# Reading an arginine-rich surface: a binder for ribosomal protein uL30

The target is the large ribosomal subunit protein uL30 from candidate division MSBL1, a part of the ribosome's large subunit; the sequence used may be one domain of it. The binder is a small helical protein of 68 residues.

Target sequence: MTKLAVVRIRGSVDVEKEVEDTLRMLRLTRPNHSTLVDDSSPQGGMLQKAKEMVTWGPIKPEVLESLLKKRGELVSGGSVTDEVVRKSSSYETVGELSKAICEEKAELDDVNGLRKVFRLRPPKKGYSPTQRSYSHGGASGDRGEKINDLLTRMI

Starting binder sequence: QSEEEAAEKVPMSDEDEQEIKRRADDYVDEIWELQEEEGLEELSLDEDDAIFERMKRRYRAELYRRRA

Modelled complex:
């Protein structure tokens, strides 16, 4: 049911190799990069291993639509538009695709050549303390639906 | 260019590589902040990565030069 957005919030300084390898498998090789993961047992384990370096939560369809339109890129260098979605998939608009992805009826791979990583703006005034989890007033880990507030500030 | 090429061939410690990456990320983040402040066109993923890689090479050469 739920598609998760993940944002990498810390760089590589003092990061253990196992954690850096996990981040690479998640396609999160640099801070302020974001990707989508399934709410599944294997990917949940990867998030837990990298939990001090990332923050995540369930993405809303309207936020995913904005993410795709503003930050989505094709390997060919173009942006993600309704026309691209229509030509590359069975969906007519980015909004329809976004709803389908959030309902797990579609995947990013349904759009030919769509990059699976998004480069976001650094948040103005920085993150909350990145050395502390979200539940303790910091930035890292599961933040639930508040991920959408963060994404909106970074898109 | 020859200094950058020489520096690329010298192994760096994990700590040095992490610091080089951190400096390159900081440089790229400053570009994003300036672009937002001035309303300039945003970098593509490929442009962002190209700048990041170029700055890594420059900071690596700087470190090599300081140790030579």
């Amino acid at each position: 049911m739920t598609k998760l957005a993940v944002v990498r919030i810390r760089g590589s300084v003092d990061v253990e190799k196992e954690v850096e390898d996990t981040l690479r498998m998640l396609r999160l090789t640099r801070p302020n990069h974001s990707t989508l993961v399934d709410d599944s047992s294997p990917q949940g384990g990867m998030l837990q291993k990298a939990k001090e370096m990332v923050t995540w939560g369930p993405i809303k369809p309207e936020v995913l639509e904005s993410l795709l339109k503003k930050r989505g890129e094709l390997v060919s260098g173009g942006s993600v538009t309704d026309e691209v979605v229509r030509k590359s998939s069975s969906y007519e608009t980015v909004g329809e695709l976004s709803k389908a992805i959030c309902e797990e009826k579609a995947e990013l791979d349904d759009v030919n050549g769509l990059r699976k990583v998004f480069r976001l703006r650094p948040p103005k005034k920085g993150y909350s303390p990145t050395q502390r989890s979200y539940s303790h007033g910091g930035a890292s880990g599961d933040r639930g639906e508040k991920i959408n507030d963060l994404l909106t500030r970074m898109i | 260019q020859s200094e950058e090429e020489a520096a690329e061939k010298v192994p760096m410690s994990d700590e040095d590589e992490q610091e080089i990456k951190r400096r390159a990320d900081d440089y790229v983040d400053e570009i994003w902040e300036l672009q937002e402040e001035e309303g300039l066109e945003e970098l593509s993923l490929d442009e962002d990565d190209a700048i990041f890689e170029r700055m890594k090479r420059r900071y690596r050469a700087e470190l090599y030069r300081r140790r030579a």

The site on the target combines several surfaces. One loop runs from Ser12 to Val15, and another holds Arg30 and Pro31 beside the strand residues Asn32 and His33. Arg71 and Glu73 lie nearby, and a last stretch runs from Arg115 to Lys124. Arginines dominate, with proline and valine between them. Every structure and every binding verdict here comes from computer prediction; nothing has been measured.

The starting binder meets this site with helix 2, helix 3 and the loop between them. It is the first current lead.

## 1. Positions 22 and 49

What happens when p.Arg22Glu on helix 2 joins p.Asp49Tyr on helix 3? The pair is predicted to be tolerated, with binding about level, so the current lead stays. The binder's Arg22 lies against the target's Val13; Glu22 keeps that contact and its side chain adds a hydrogen bond to the backbone of Ser12. Asp49 only grazes Arg30, whereas Tyr49 rests on Arg30 and His33 and hydrogen-bonds to His33. These extra contacts bring no predicted gain, and the model doesn't show why.

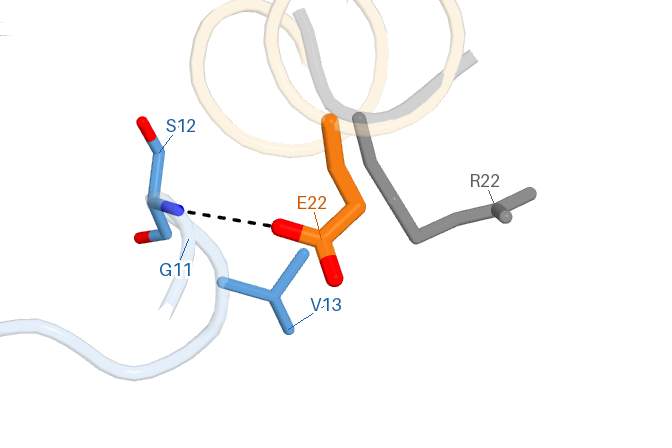
The binder's p.Arg22Glu near target residues Gly11, Ser12 and Val13, with the old side chain gray, the new one orange and the target's residues blue. Dashes in these pictures mark polar contacts in a single prediction; the text goes by what most predictions agree on, which may be fewer bonds.

## 2. Positions 18 and 62

Can helix 2 take p.Gln18Glu while helix 3 takes p.Glu62Arg? Together they are predicted to diminish binding severely, and the lead is unchanged. Gln18 uses its side chain to hydrogen-bond the backbone of the target's Ser12 and Asp14, and it also touches Val13. Glu62 has no steady contact to lose. The model can't place the mutated binder reliably, so its new contacts are unknown. Losing the neutral, polar amide of Gln18 may be part of the problem, though the two mutations aren't separated.

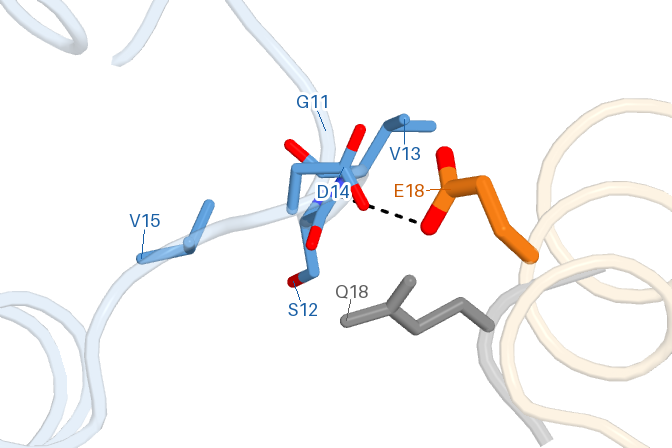
The binder's p.Gln18Glu near target residues Gly11, Ser12, Val13, Asp14 and Val15.

## 3. Positions 28 and 45

How does the interface respond to p.Val28Tyr on helix 2 with p.Leu45Asp on helix 3? The double mutant comes out far behind in the prediction and is set aside. Val28 sits at the edge, just reaching Arg30 and Arg119. Leu45 is more involved: its side chain lies against Glu73, Arg115 and Arg119, while its backbone hydrogen-bonds to Glu73. No trustworthy placement emerges for the mutant. A likely factor is that Asp45 puts a charge where a greasy side chain had been, but Tyr28 could share the blame.

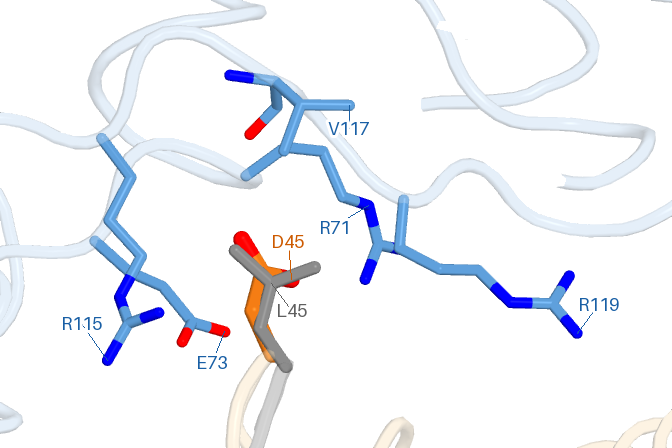
The binder's p.Leu45Asp, laid onto the earlier design's pose, near target residues Arg71, Glu73, Arg115, Val117 and Arg119.

## 4. Position 44

Would a long, positive side chain in the loop, p.Ser44Arg, find partners? It does, yet it is predicted to diminish binding, and the current lead holds. Ser44 just brushes the target's Glu73. Arg44 forms a salt bridge with Glu73, and hydrogen bonds to Ser79 and the backbone of Gly78. Opposite charges suit each other here, so the visible contacts don't explain the loss. A longer list of contacts isn't the same as better predicted binding.

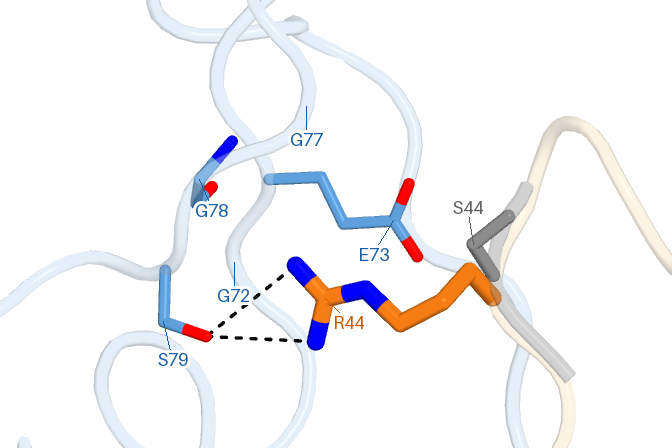
The binder's p.Ser44Arg near target residues Gly72, Glu73, Gly77, Gly78 and Ser79.

## 5. Position 45

If position 45 favors a greasy side chain, does a much larger one, p.Leu45Trp, serve? This single mutation comes out behind in the prediction, and Leu45 remains in the lead. The leucine's contacts with Glu73, Arg115 and Arg119 can't be compared with the tryptophan's, because the new complex isn't predicted with confidence. Tryptophan is also nonpolar for the most part, so its bulk is the likelier difficulty.

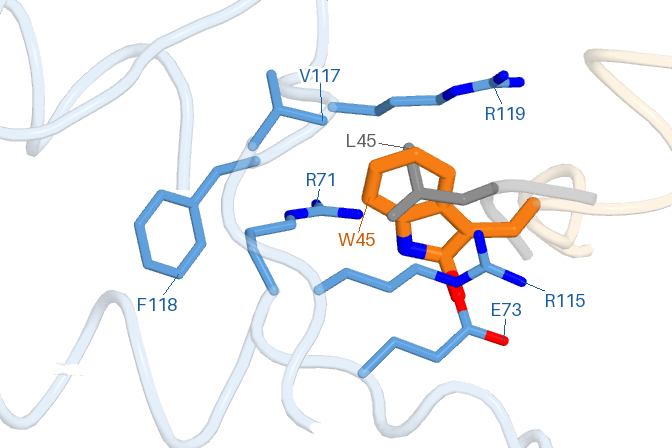
The binder's p.Leu45Trp near target residues Arg71, Glu73, Arg115, Val117, Phe118 and Arg119.

## 6. Position 42

What if the loop gives up an acid facing two arginines, through p.Glu42Gly? The mutation is predicted to boost binding, and it becomes the current lead. Glu42 forms salt bridges with the target's Arg71 and Arg121; Gly42 merely skims Arg121. In exchange, the backbones of Leu40 and Glu41 hydrogen-bond to Arg121 and Arg71, and Leu45 reaches Val117. Glycine's small size may let the loop come close enough for this trade.

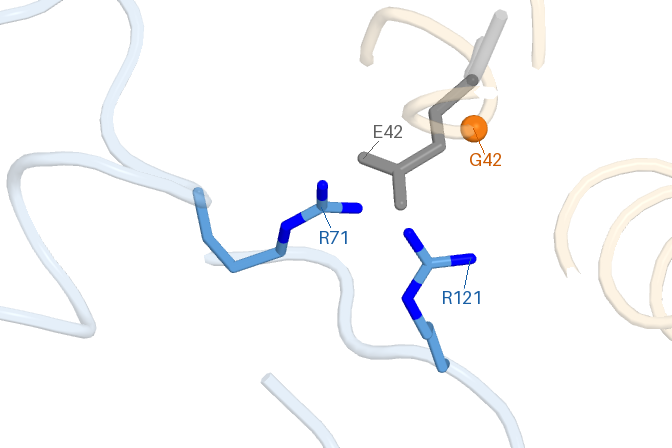
The binder's p.Glu42Gly near target residues Arg71 and Arg121.

## 7. Positions 21 and 42

Does a shorter acid suit the loop, with p.Gly42Asp arriving beside p.Lys21Tyr on helix 2? The combination is predicted to be highly damaging, so Gly42 and Lys21 stay. Lys21 has only a light touch on Ser12 and Glu20 of the target, and Gly42 a light touch on Arg121. The mutant's pose is too uncertain to show what replaces them. A negative charge should suit Arg121, so charge alone doesn't account for the result.

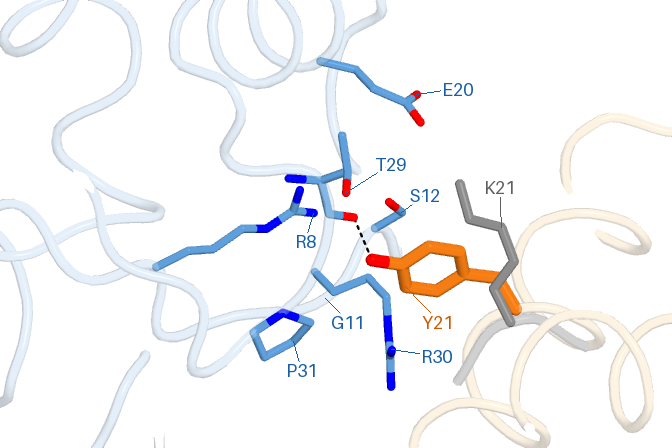
The binder's p.Lys21Tyr near target residues Arg8, Gly11, Ser12, Glu20, Thr29, Arg30 and Pro31.

## 8. Positions 18 and 48

Can a large aromatic ring replace the amide on helix 2, p.Gln18Trp, while helix 3 trades acid for amide, p.Asp48Gln? Predicted binding falls sharply, and neither mutation is kept. In the lead, Gln18 holds the backbone of Ser12 and Asp14, and Asp48 forms salt bridges with Arg30 and Arg119. The mutant has no dependable pose. Gln48 lacks the negative charge that pairs with those arginines, a plausible cause, but Trp18 may matter as much.

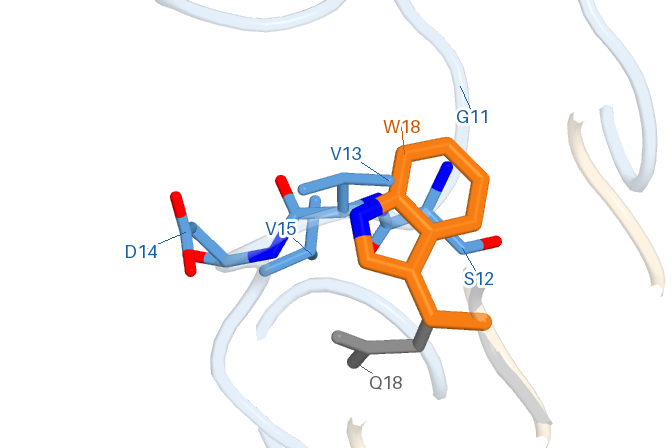
The binder's p.Gln18Trp, laid onto the earlier design's pose, near target residues Gly11, Ser12, Val13, Asp14 and Val15.

## 9. Positions 33, 44 and 52

What do three modest mutations do together: p.Glu33Arg on helix 2, p.Ser44Thr in the loop and p.Phe52Tyr on helix 3? The trio comes out ahead in the prediction and becomes the current lead. Arg33 settles against the target's Pro122, which Glu33 hardly met. Thr44 stays at the margin of Glu73, as Ser44 did, and Tyr52 keeps the aromatic contact with Arg30. Arg33's greater reach may help, but no single mutation can claim the gain.

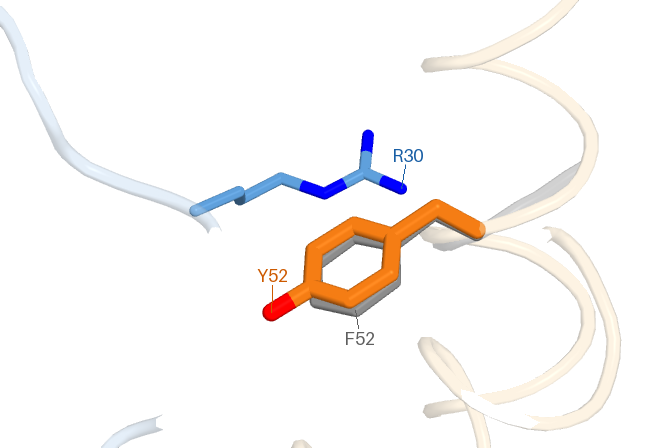
The binder's p.Phe52Tyr near target residue Arg30.

## 10. Positions 26, 32 and 42

How much does the big ring on helix 2 matter when p.Trp32Phe comes with p.Asp26Glu and p.Gly42Glu? The set is predicted to diminish binding by a wide margin, and the lead stands. Trp32 spans Arg71, Arg119, Arg121 and Pro122; the smaller Phe32 loses Arg71. Glu42 regains salt bridges with Arg71 and Arg121, but the backbone bonds from Leu40 and Glu41 disappear. Position 26 has no steady contact either way. The smaller ring is one probable cause among three mutations.

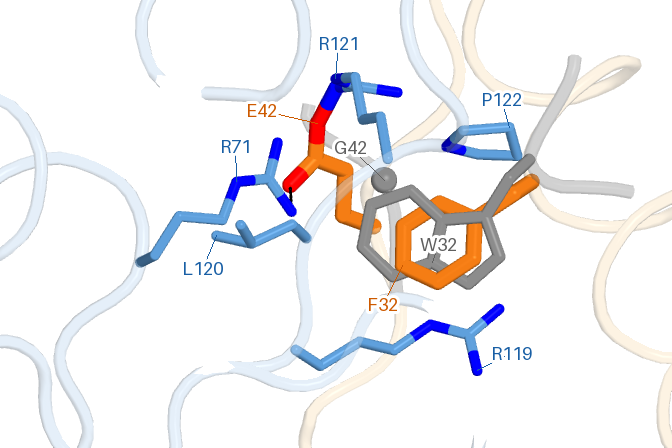
The binder's p.Trp32Phe and p.Gly42Glu near target residues Arg71, Arg119, Leu120, Arg121 and Pro122.

## 11. Positions 36, 40 and 42

Could aromatic side chains at p.Glu36Tyr on helix 2 and p.Leu40Trp in the loop work alongside p.Gly42Glu? Far from it: the triple mutant is predicted to be severely damaging and is dropped. The whole binder shifts. Tyr36 finds Lys124 and the backbone of Pro122, but Trp40 and Glu42 have no steady contact, and Asp29 loses Asn32, Arg119 and Pro122. Bulky Trp40 may be hard to seat in the loop, although the shared shift hides each mutation's part.

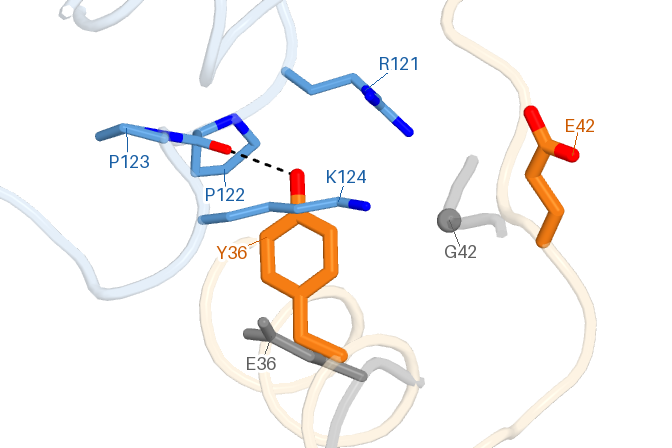
The binder's p.Glu36Tyr and p.Gly42Glu, with the old binder laid onto the new pose, near target residues Arg121, Pro122, Pro123 and Lys124.

## 12. Position 52

Is tyrosine special against Arg30, or will another aromatic do, as in p.Tyr52Trp? The swap is predicted to be tolerated, leaving binding essentially unchanged, so Tyr52 remains. Both side chains lie against the target's Arg30. The shared feature is a flat aromatic ring, which can sit well beside an arginine, and that probably explains the near-equal result.

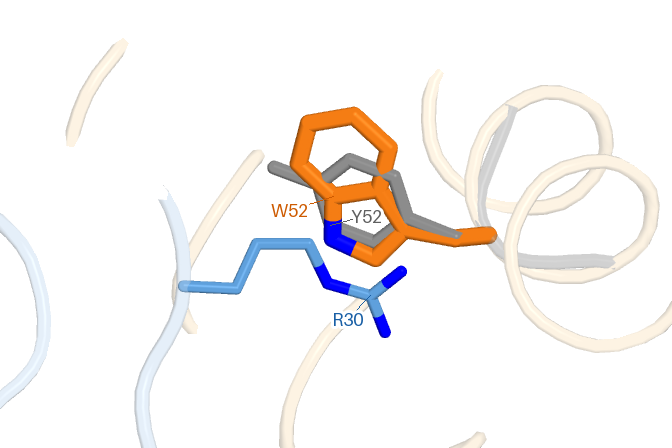
The binder's p.Tyr52Trp near target residue Arg30.

## 13. Positions 28 and 52

And if the ring goes altogether, with p.Tyr52Asn beside p.Val28Ala on helix 2? Predicted binding drops heavily, and the lead is retained. Asn52 still touches Arg30, but without an aromatic surface, which may weaken that contact. Ala28 is smaller than Val28 and no longer reaches Arg30, only Arg119. Elsewhere Glu36 gains a salt bridge with Arg121 while Leu40 loses its backbone bond to the same residue. The two mutations can't be told apart.

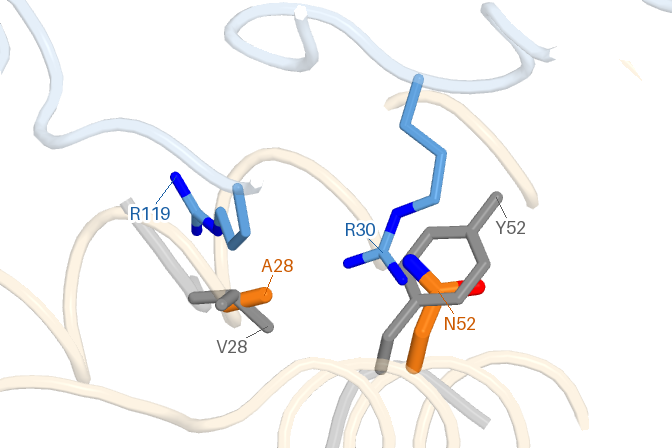
The binder's p.Tyr52Asn and p.Val28Ala near target residues Arg30 and Arg119.

## 14. Positions 36, 46 and 48

Do acids of a different length serve the arginines, with p.Glu36Asp on helix 2 and p.Asp48Glu on helix 3, while p.Asp46Tyr removes one? The trio comes out far behind in the prediction and isn't adopted. Asp36 forms a salt bridge with Arg121, and Glu48 keeps Arg30 and Arg119 while adding His33. Against that, Tyr46 loses the salt bridge with Arg115, and Gln18 loses its hold on Ser12 and Val13. The lost charge at position 46 is a reasonable suspect, not a proven one.

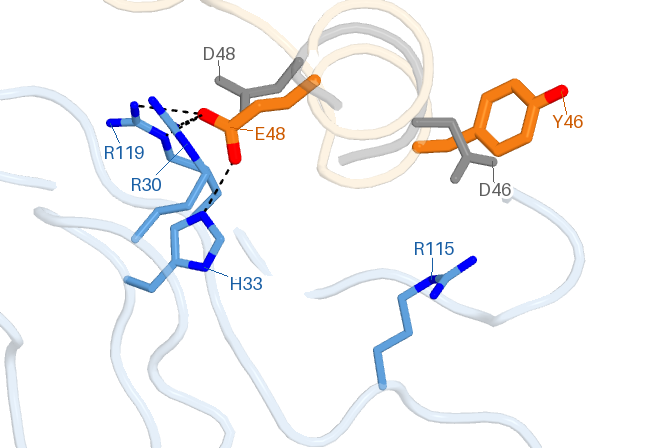
The binder's p.Asp48Glu and p.Asp46Tyr near target residues Arg30, His33, Arg115 and Arg119.

## 15. Positions 29 and 45

What follows when p.Asp29Asn on helix 2 meets p.Leu45Phe on helix 3? The pair is predicted to be advantageous and becomes the current lead. Asn29 gives up the salt bridge with Arg119 but hydrogen-bonds to both Asn32 and Arg119, still resting on Pro122. Phe45 keeps Arg115, Val117 and Arg119, adds His33, and retains the backbone bond to Glu73. Phenylalanine's intermediate size, between leucine and tryptophan, may suit this spot, though the gain belongs to the pair.

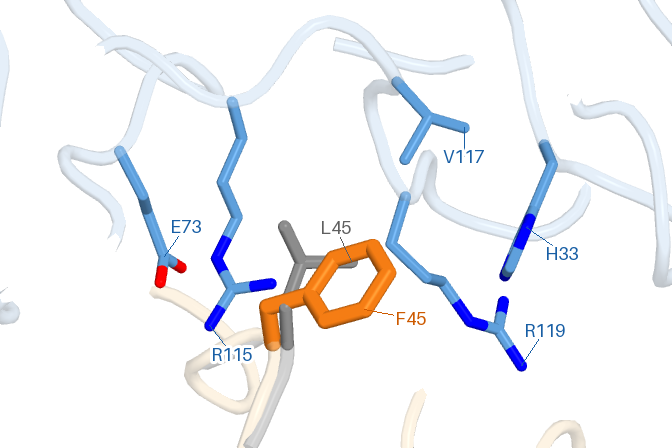
The binder's p.Leu45Phe near target residues His33, Glu73, Arg115, Val117 and Arg119.

## 16. Positions 36, 41 and 52

Can the binder manage with p.Glu36Pro on helix 2, p.Glu41Leu in the loop and p.Tyr52Ser on helix 3? Together they are predicted to diminish binding greatly, so the lead doesn't move. Pro36 only skirts Arg121, Leu41 lies on Arg71 but loses the backbone bond there, and Ser52 scarcely meets Arg30. Asp25 also loses its salt bridge with Arg30. Losing the aromatic ring at 52 fits the decline, with the other two mutations equally open to suspicion.

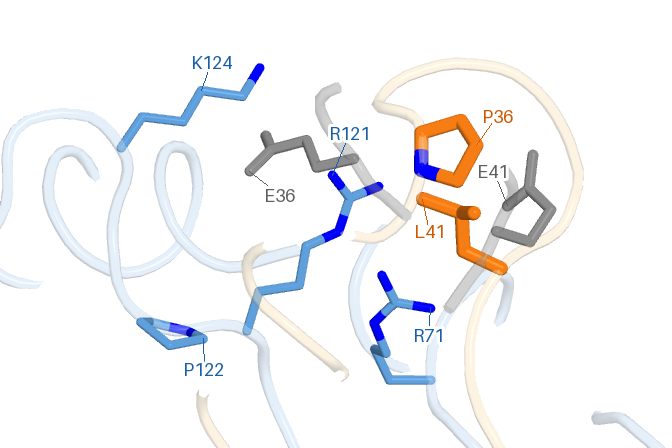
The binder's p.Glu41Leu and p.Glu36Pro near target residues Arg71, Arg121, Pro122 and Lys124.

## 17. Positions 29, 32 and 44

Does restoring the acid, p.Asn29Asp, work with p.Trp32Tyr on the same helix and p.Thr44Ser in the loop? This set is predicted to be strongly damaging and is left out. Tyr32 keeps Arg121 and Pro122 but loses Arg71 and Arg119. Asp29 still bonds to Asn32, though not to Arg119, and Phe45 no longer reaches His33. Ser44 behaves much like Thr44. The smaller ring at 32 covers less of the target, a likely contributor within a mixed result.

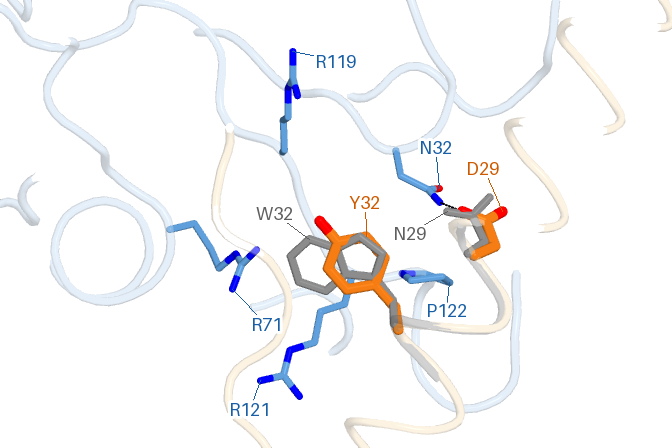
The binder's p.Trp32Tyr and p.Asn29Asp near target residues Asn32, Arg71, Arg119, Arg121 and Pro122.

## 18. Positions 19, 41 and 52

What changes with p.Glu19Ser on helix 2, p.Glu41Gln in the loop and p.Tyr52Phe on helix 3? The trio comes out behind in the prediction, and the lead stays put. Ser19 loses a faint contact with Val13. The backbone of Gln41 bonds to Arg121 as well as Arg71, and Phe52 still lies against Arg30. With contacts so well preserved, the model offers no clear reason for the decline.

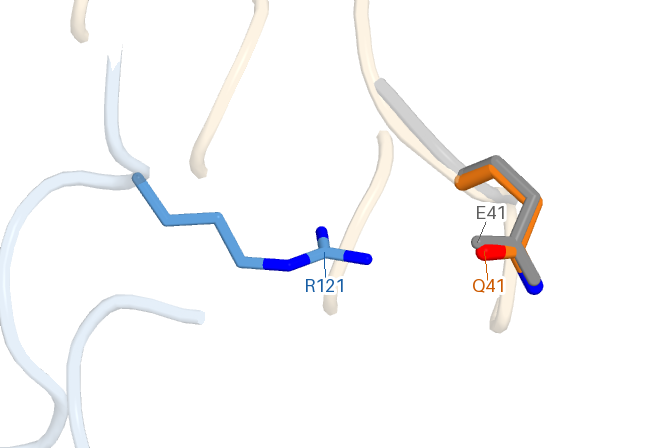
The binder's p.Glu41Gln near target residue Arg121.

## The design that remains

The best design is the lead from round 15. It carries p.Asp29Asn, p.Glu33Arg, p.Glu42Gly, p.Ser44Thr, p.Leu45Phe and p.Phe52Tyr, and is predicted to bind far better than the starting binder.

Final binder sequence: QSEEEAAEKVPMSDEDEQEIKRRADDYVNEIWRLQEEEGLEGLTFDEDDAIYERMKRRYRAELYRRRA

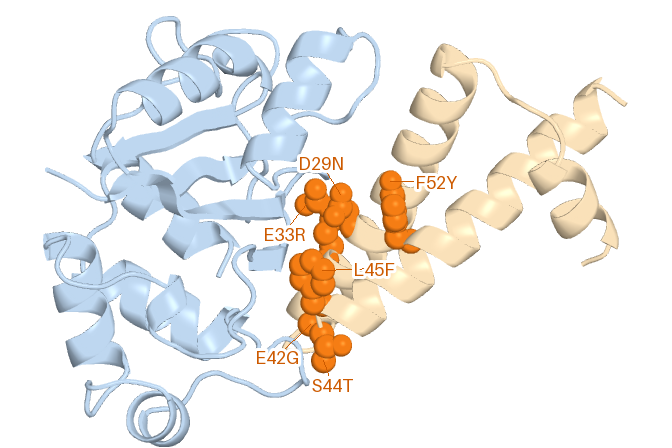
The whole final complex, with the target pale blue, the binder pale orange and the side chains that differ from the start shown as orange spheres.

## What this target wants from a binder

The predictions favor a neutral, polar Gln18 against the Ser12 to Asp14 loop; both replacements fail badly, each alongside another mutation. They favor the broad ring of Trp32 across Arg71, Arg119, Arg121 and Pro122, since phenylalanine and tyrosine each appear in much weaker sets. At position 45, a midsized greasy side chain looks best: phenylalanine arrives with a gain, tryptophan alone loses, and aspartate falls in a failed pair.

Arginines call for acids in some places, but not everywhere. Asp25, Asp46 and Asp48 pair with them in the final model, and the sets that alter 46 or 48 do poorly. Position 42 is the exception: glycine alone improves on glutamate, and acids return there only in failing combinations. Against Arg30, position 52 favors an aromatic ring; tryptophan matches tyrosine, while asparagine and serine appear in much weaker sets.

Best avoided, on these predictions, are bulk at position 45, arginine at 44, and changes to Glu36, whose three replacements all sit in failing sets. New contacts deserve caution too, because several mutations gain them without any predicted gain in binding.